User: How can a nanobody grip a surface where greasy side chains lie among acids, amides and hydroxyls? The site is on an NAD(P)H-dependent oxidoreductase from a Verrucomicrobiota bacterium.

Target: MEEPSSEYLIVSGSLRSNSRSRAMAQFLTDCYRSQGIAAQMIDLRSLPLPFCDGEAAYDHESVIAVSKTISSARVVIIATPIYNFDASAALKNLIELTGESWEDKIVGFLCAAGGSASYMSVMSFANSLMLDFRCLIIPRMVYATNEDFSDGQLSSSEVRQRVRALALASTRIRNS

Starting nanobody: EVQLVESGGGLVQAGGSLRLSCVASGITFNMFAMAWYRQPPGNERDWVATIFGSVPLYADSVKGRFTVSRDNAKNTLYLQMNSLEPEDTATYYCWDDNLFIWGQGTLVTVSS

Predicted complex (target, then binder):
Amino acid sequence: MEEPSSEYLIVSGSLRSNSRSRAMAQFLTDCYRSQGIAAQMIDLRSLPLPFCDGEAAYDHESVIAVSKTISSARVVIIATPIYNFDASAALKNLIELTGESWEDKIVGFLCAAGGSASYMSVMSFANSLMLDFRCLIIPRMVYATNEDFSDGQLSSSEVRQRVRALALASTRIRNS
Amino acid sequence: EVQLVESGGGLVQAGGSLRLSCVASGITFNMFAMAWYRQPPGNERDWVATIFGSVPLYADSVKGRFTVSRDNAKNTLYLQMNSLEPEDTATYYCWDDNLFIWGQGTLVTVSS
């Protein structure tokens, strides 16, 4: 059976049941839908992956399926909580498992943190994607803090506008 | 407009079986990534099972007892629940990762 593919992929890197970064991903899905785009999702909370061991883990069916999904996408938007001035451990594990599937991807970021002190904290993660896989990073990273959410949803009009701008930019940026 | 509608819940004795269905309606449906969650009374929704492409994944608490599957011709996701226990009592929800939407839920009650 030929699996469907989507040009646009959203990766939700939070394992929490109540996640601000997942709320940002939900809003981004709405933004894509308003542009006629049905983006595909990888939600790491509901898609357990083995820890990368450098050998047998690569053969796990979930890793193979996720690798194909990433490889098929042109654009990957990563929604992550900020832990210790970086992306989540679950996202790092995903990259290690799926490696070469990230080659030449156009990558954007939705970041949720407790406060403003960790602004730009995903730049090390973005740098690794650029150096290892030649990813093009969309220069419209969206950073939200606790004050930007209400009732578990992204409520700040300014942050919502930045998410819309990221979605639009992702449709216009091309490799080559 | 796309909607997910769950059915098949009900009252069953411990050790029994139920099959839940989740039907997608409204448009041509891509069922690449869908999941079942459950919300026990007074608790948060917990992940139960996912089908990602052709790969099923299960929470440890249901492995070996529950089977997730889908029928793309009928736009339907299934959850076959065997060897039910009272702790499986919950409202069961269908979730579609591509559409980022929930169904309305179907109540399963397992009596001892």

Model: It has to cover nonpolar patches while compensating polar groups for the water they lose. Structures and binding changes here all come from a model's predictions for each variant, not from measurement. Numbering is sequential along each chain, with no antibody scheme. Substitutions are always in the binder, each variant building on the best design so far.

User: The binder's Asp97, in CDR3, rests against target Met41, close to Asp43. Is D97V an upgrade or a downgrade?

Model: A large predicted upgrade, and it is carried forward. Valine keeps the Met41 contact, while binder Asn98 gains a hydrogen bond to that residue's backbone and Phe100 reaches target Arg22. Removing a carboxylate probably relieves repulsion from Asp43 and better suits the nonpolar methionine.

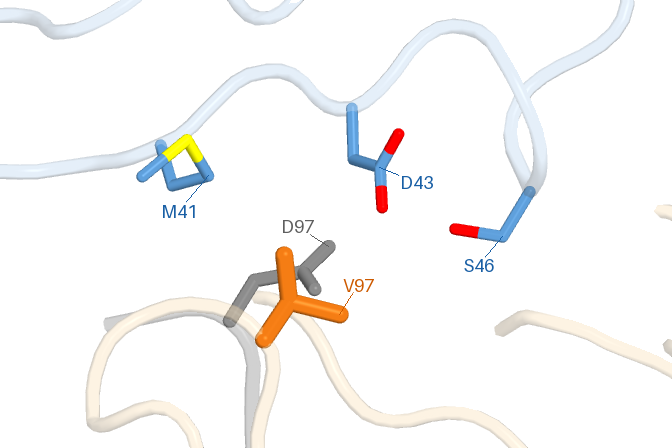
D97V with target Met41, Asp43 and Ser46; close-ups show the old side chain gray, the new orange and target residues blue. In every panel, a dashed line is a polar contact in that particular model; the discussion ignores those that don't recur across predictions.

User: Phe32 in CDR1 touches target Glu3 and Pro4; Phe100 in CDR3 covers Arg22, Ala25, Gln26, Thr29 and Met41. How does F32L with F100N compare with the best design so far?

Model: It falls short in predicted affinity. Leu32 shifts to target Gln40, and Asn100 keeps only Gln26, now with a hydrogen bond. Lost aromatic packing may be the cost, but neither substitution can be blamed individually.

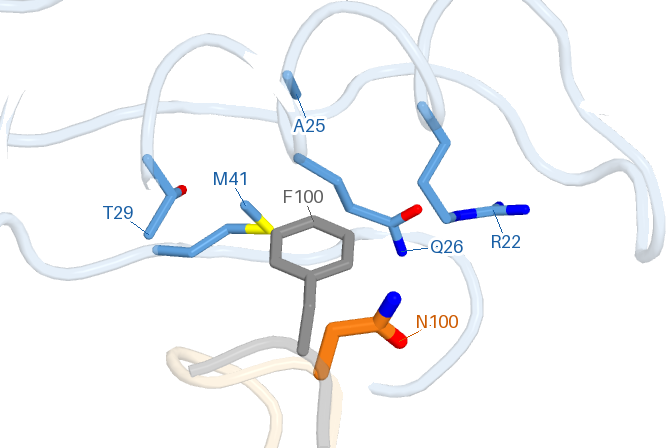
F100N with target Arg22, Ala25, Gln26, Thr29 and Met41.

User: Leu57 in CDR2 lies against target Leu47 and Pro48. How does L57K affect the favourability of binding?

Model: It drops sharply in the prediction, and the model finds no reliable placement for the binder. Those nonpolar neighbours probably offer lysine's charge nothing in exchange for lost water.

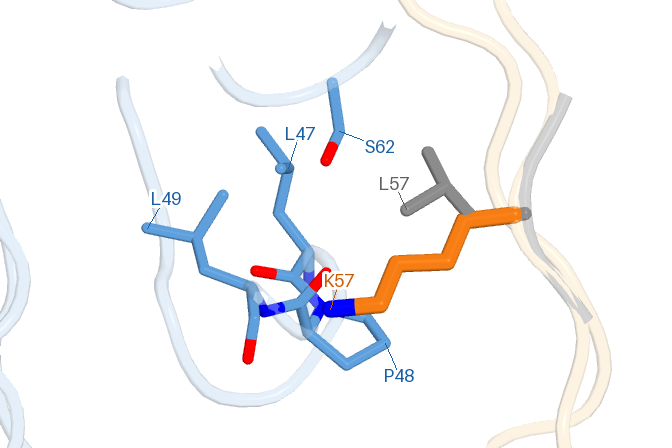
L57K, overlaid on the earlier pose, with target Leu47, Pro48, Leu49 and Ser62.

User: Asn98 in CDR3 touches target Gln40 and bonds to the Met41 backbone. Does N98S, together with F32L and L57V, make a weaker or stronger partner?

Model: Much weaker, the model predicts, with no dependable pose. The shorter valine might lose leucine's reach to target Leu47 and Pro48, though three simultaneous substitutions leave the cause open.

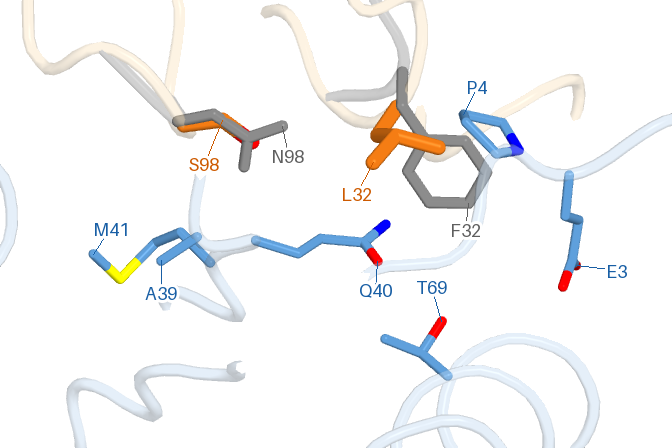
F32L and N98S, overlaid on the earlier pose, with target Glu3, Pro4, Ala39, Gln40, Met41 and Thr69.

User: In CDR2, Thr50 hydrogen-bonds to the backbone of target Ser46, and Gly53 grazes Met1. Characterise the outcome of T50Q with G53A.

Model: Severely impaired binding is predicted, and the docking becomes uncertain. Glutamine may be too long to reproduce threonine's close backbone bond, but its effect cannot be separated from the alanine's.

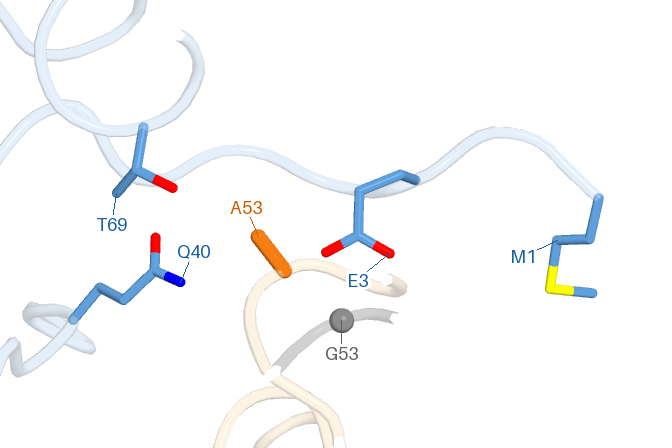
G53A with target Met1, Glu3, Gln40 and Thr69.

User: Met31 and Ala33 in CDR1 make no consistent contact with the target. Is M31L with A33Q an upgrade or a downgrade?

Model: Neither; the prediction is a sideways move, so the pair is left behind. Leu31 remains idle, while Gln33 hydrogen-bonds to target Ser46 and the Asp43 backbone. Binder Phe52 loses target Thr69 and Phe100 loses Ala25, perhaps cancelling the gain.

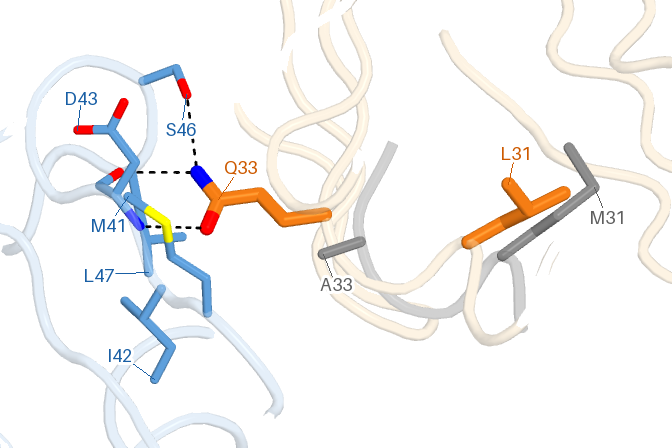
A33Q and M31L with target Met41, Ile42, Asp43, Ser46 and Leu47.

User: Ser54 in CDR2 only brushes target Met1. How does S54T compare in affinity?

Model: It closely matches the best design so far in the prediction and is not kept. Threonine finds no lasting contact, so its extra methyl probably has nothing to cover.

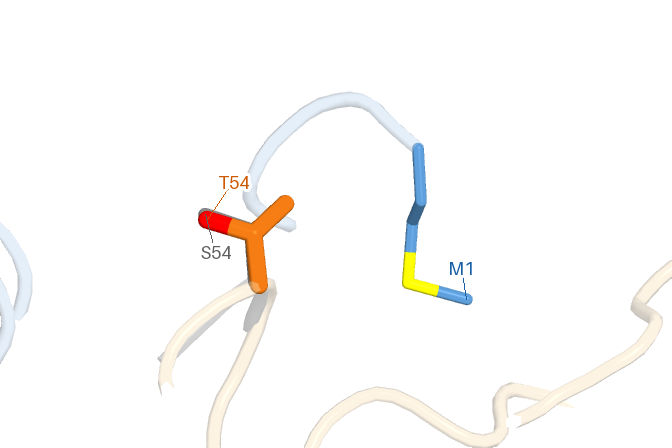
S54T with target Met1.

User: Phe52 in CDR2 sits among target Ile42, Leu47, Ala65, Val66 and Thr69. What does F52N do to the favourability of binding?

Model: Computed favourability falls steeply, and no convincing complex emerges. A small polar amide presumably cannot fill this largely hydrophobic pocket as the ring does.

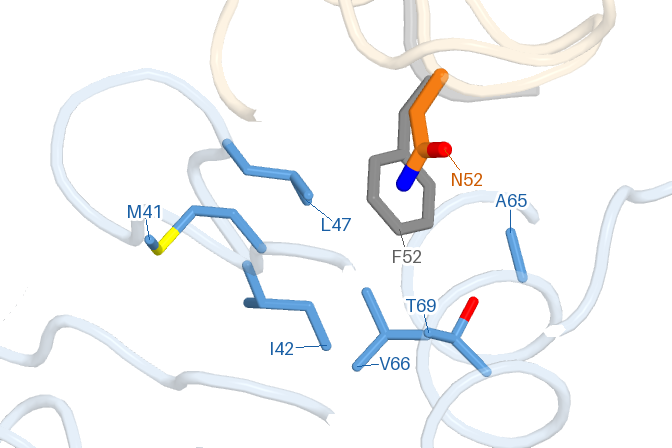
F52N, overlaid on the earlier pose, with target Met41, Ile42, Leu47, Ala65, Val66 and Thr69.

User: Now combine F32L, S54G and F100D, changing the binder's contacts with target Pro4, Met1 and the patch around Gln26. Weaker or stronger?

Model: Far weaker, by the prediction. Leu32 retains target Glu3 and Pro4, Gly54 has no steady partner, and binder Asn30 loses Pro4. Asp100 touches only Gln26, without a hydrogen bond. An uncompensated charge there could be costly, though it is not tested alone.

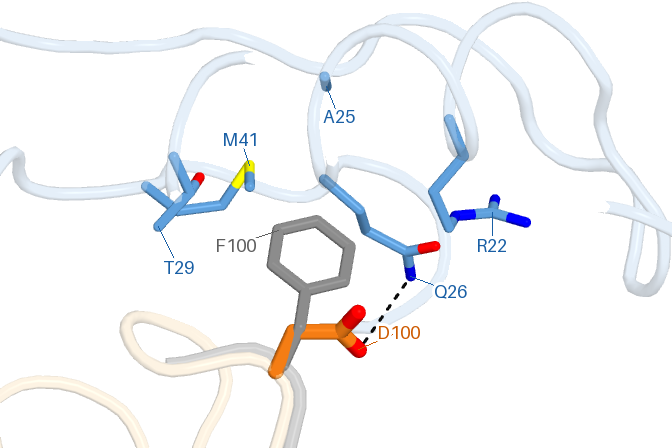
F100D with target Arg22, Ala25, Gln26, Thr29 and Met41.

User: Gly53 has just its faint contact with target Met1. Characterise the outcome of G53D.

Model: Essentially unchanged binding is predicted, so glycine stays. Asp53 forms a salt bridge with target Lys68 but also approaches Glu3, and attraction and repulsion plausibly offset each other.

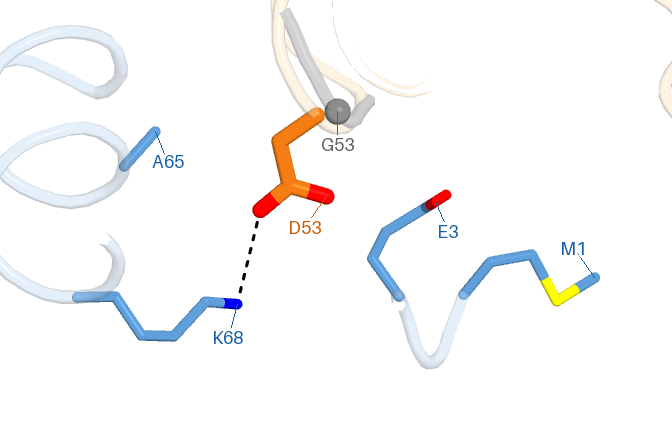
G53D with target Met1, Glu3, Ala65 and Lys68.

User: Leu99 in CDR3 skims target Arg33. Is L99I an upgrade or a downgrade?

Model: A predicted downgrade. Isoleucine lightly touches target Thr29 and Arg33, which does not explain the loss. Branching nearer the backbone might disturb the loop's shape.

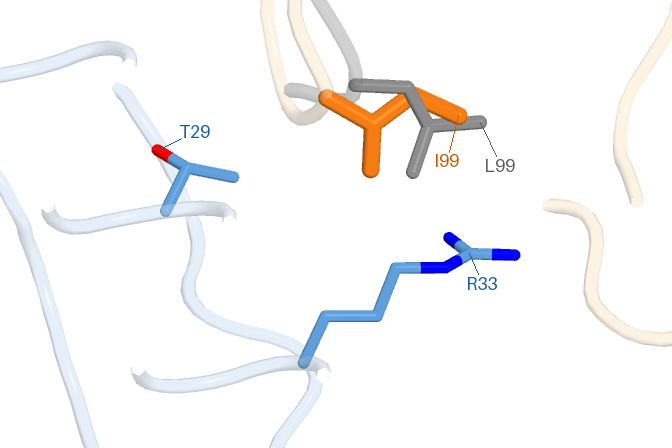
L99I with target Thr29 and Arg33.

User: Take G53L, N98S and F100N together. The old residues meet target Met1, Gln40 and Met41, and the Gln26 patch, respectively. How does this variant compare?

Model: It outperforms the best design so far in predicted affinity, and all three substitutions are carried forward. Leu53 reaches target Pro4, Ser98 preserves the Gln40 contact and Met41 backbone bond, and Asn100 hydrogen-bonds to Gln26. Binder Phe32 also gains target Ile42 and Thr69. Added nonpolar packing may help, but the credit belongs to the set, particularly as N98S and F100N each appear in an earlier losing combination.

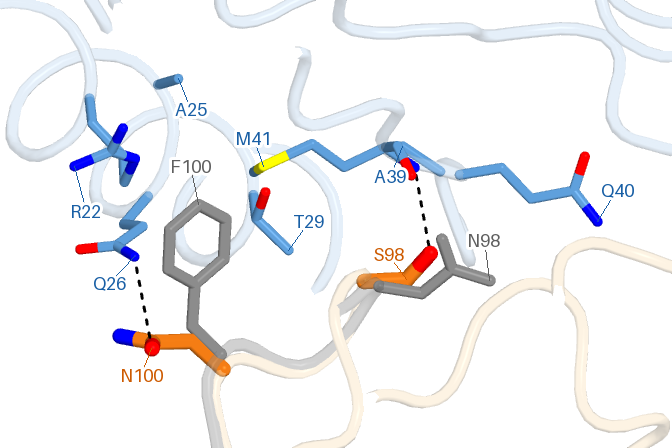
F100N and N98S with target Arg22, Ala25, Gln26, Thr29, Ala39, Gln40 and Met41.

User: Phe32 now contacts target Pro4, Gln40, Ile42 and Thr69. How does F32S affect the favourability of binding?

Model: It goes down in the model. Serine hydrogen-bonds to Gln40 but gives up the other contacts, and binder Val55 loses target Ser62. The new bond probably cannot repay the lost nonpolar bulk.

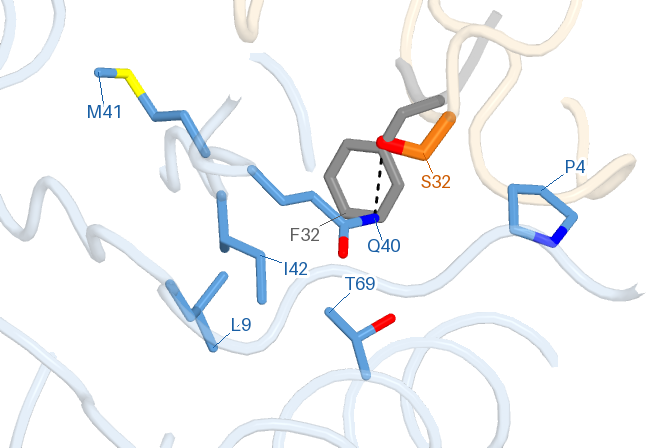
F32S with target Pro4, Leu9, Gln40, Met41, Ile42 and Thr69.

User: Ser98 touches target Gln40 and bonds to the Met41 backbone. Is the reversion S98N a weaker or stronger partner?

Model: Weaker, the prediction suggests. Asparagine makes the same contacts, but binder Phe32 loses target Ile42 and Val55 loses Ser62. This isolates a preference for serine in this design, perhaps because the smaller residue lets neighbouring loops settle closer.

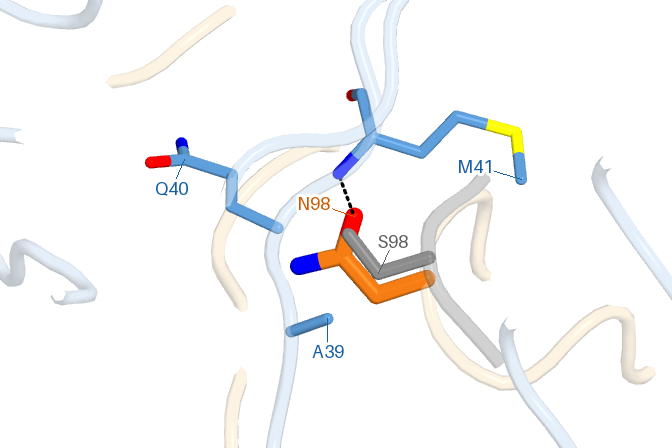
S98N with target Ala39, Gln40 and Met41.

User: Phe52 currently nestles against target Ile42, Leu47, Ala65 and Val66. Characterise the outcome of F52A.

Model: Heavily impaired binding is predicted, with no trustworthy pose. Alanine is nonpolar yet fares badly like asparagine, suggesting that the pocket needs to be filled as well as matched in character.

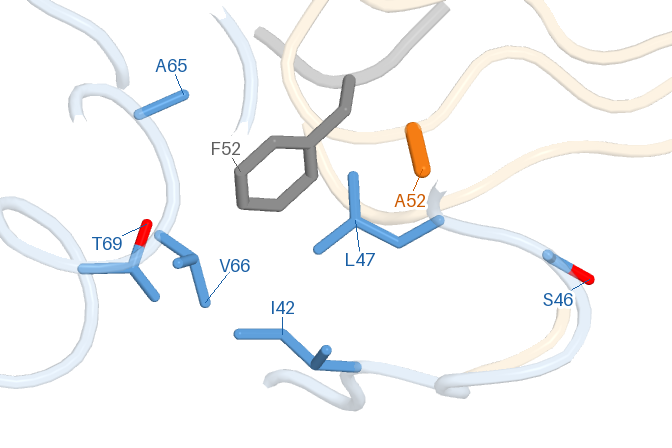
F52A with target Ile42, Ser46, Leu47, Ala65, Val66 and Thr69.

User: Phe32 retains its contacts from target Pro4 to Thr69, while Ala33 hardly reaches Met41. Is F32L with A33Q an upgrade or a downgrade?

Model: A predicted upgrade, and both are carried forward. Leu32 touches target Gln40 and Thr69, Gln33 hydrogen-bonds to Ser46 and the Asp43 backbone, and binder Leu53 gains target Ala65. Glutamine's reach may supply polar bonds while leucine keeps enough packing. Neither is isolated, and their earlier combinations bring no gain, so context seems to matter.

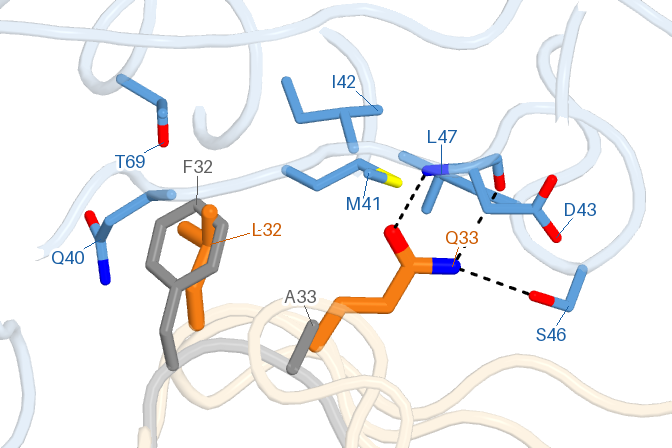
F32L and A33Q with target Gln40, Met41, Ile42, Asp43, Ser46, Leu47 and Thr69.

User: With Leu32 on target Gln40 and Thr69, and Leu99 just reaching Arg33, how does L32F with L99I compare?

Model: It falls short of the best design so far in computed affinity. Phe32 adds target Pro4 and Ser5, and Ile99 stays marginal, but binder Leu57 loses target Leu47. L99I is unfavourable alone in an earlier design, so the ring need not be responsible.

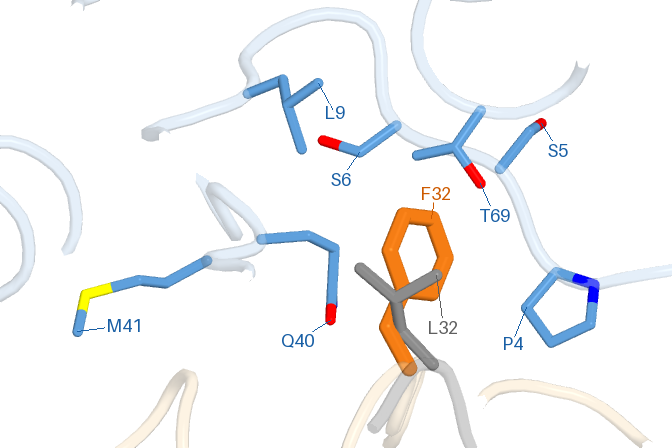
L32F with target Pro4, Ser5, Ser6, Leu9, Gln40, Met41 and Thr69.

User: Leu32 meets target Gln40 and Thr69, Phe52 occupies its pocket, and Ser98 holds the Met41 backbone. How do L32M, F52Y and S98D together affect favourability?

Model: It goes down substantially in the prediction. Met32 adds target Met41, Tyr52 stays in the pocket and hydrogen-bonds to Thr69, and Asp98 keeps serine's contacts. The contacts do not explain the drop. Stripping water from the new hydroxyl or carboxylate might, but no single substitution is implicated.

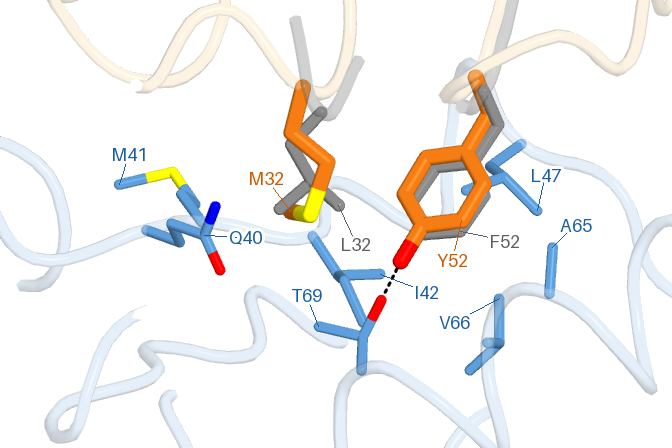
F52Y and L32M with target Gln40, Met41, Ile42, Leu47, Ala65, Val66 and Thr69.

User: Which design is best overall?

Model: The one carrying F32L, A33Q, G53L, D97V, N98S and F100N. It is predicted to bind far better than the start, with a confidently modelled interface.

Final nanobody: EVQLVESGGGLVQAGGSLRLSCVASGITFNMLQMAWYRQPPGNERDWVATIFLSVPLYADSVKGRFTVSRDNAKNTLYLQMNSLEPEDTATYYCWDVSLNIWGQGTLVTVSS

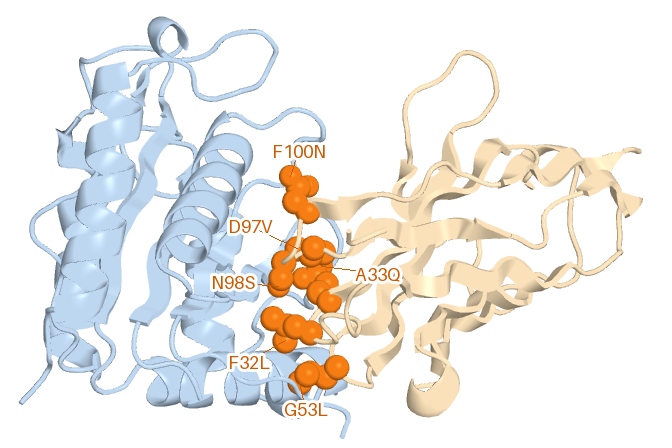
The final complex, with the target pale blue, the binder pale orange and side chains that differ from the start as orange spheres.

User: What does this target want from a binder?

Model: The predictions favour a hydrophobic core supplied by CDR2: Phe52 in the pocket formed by target Ile42, Leu47, Ala65, Val66 and Thr69, and Leu57 over Leu47 and Pro48. Along the target's strand from Gln40 to Asp43, they favour uncharged residues, with nonpolar Val97 against Met41 and small Ser98 bonding to its backbone.

The best design surrounds these with nonpolar Leu32 and Leu53, and with neutral hydrogen bonders: Gln33 to target Asp43 and Ser46, Thr50 to the Ser46 backbone, and Asn100 to Gln26. Support for these comes mainly from combinations and is less certain.

The predictions argue against an acid at binder position 97, a small residue at 52, lysine at 57, serine at 32 and isoleucine at 99. They also caution against trusting a new polar bond by itself, since it may not repay lost packing or a nearby like charge.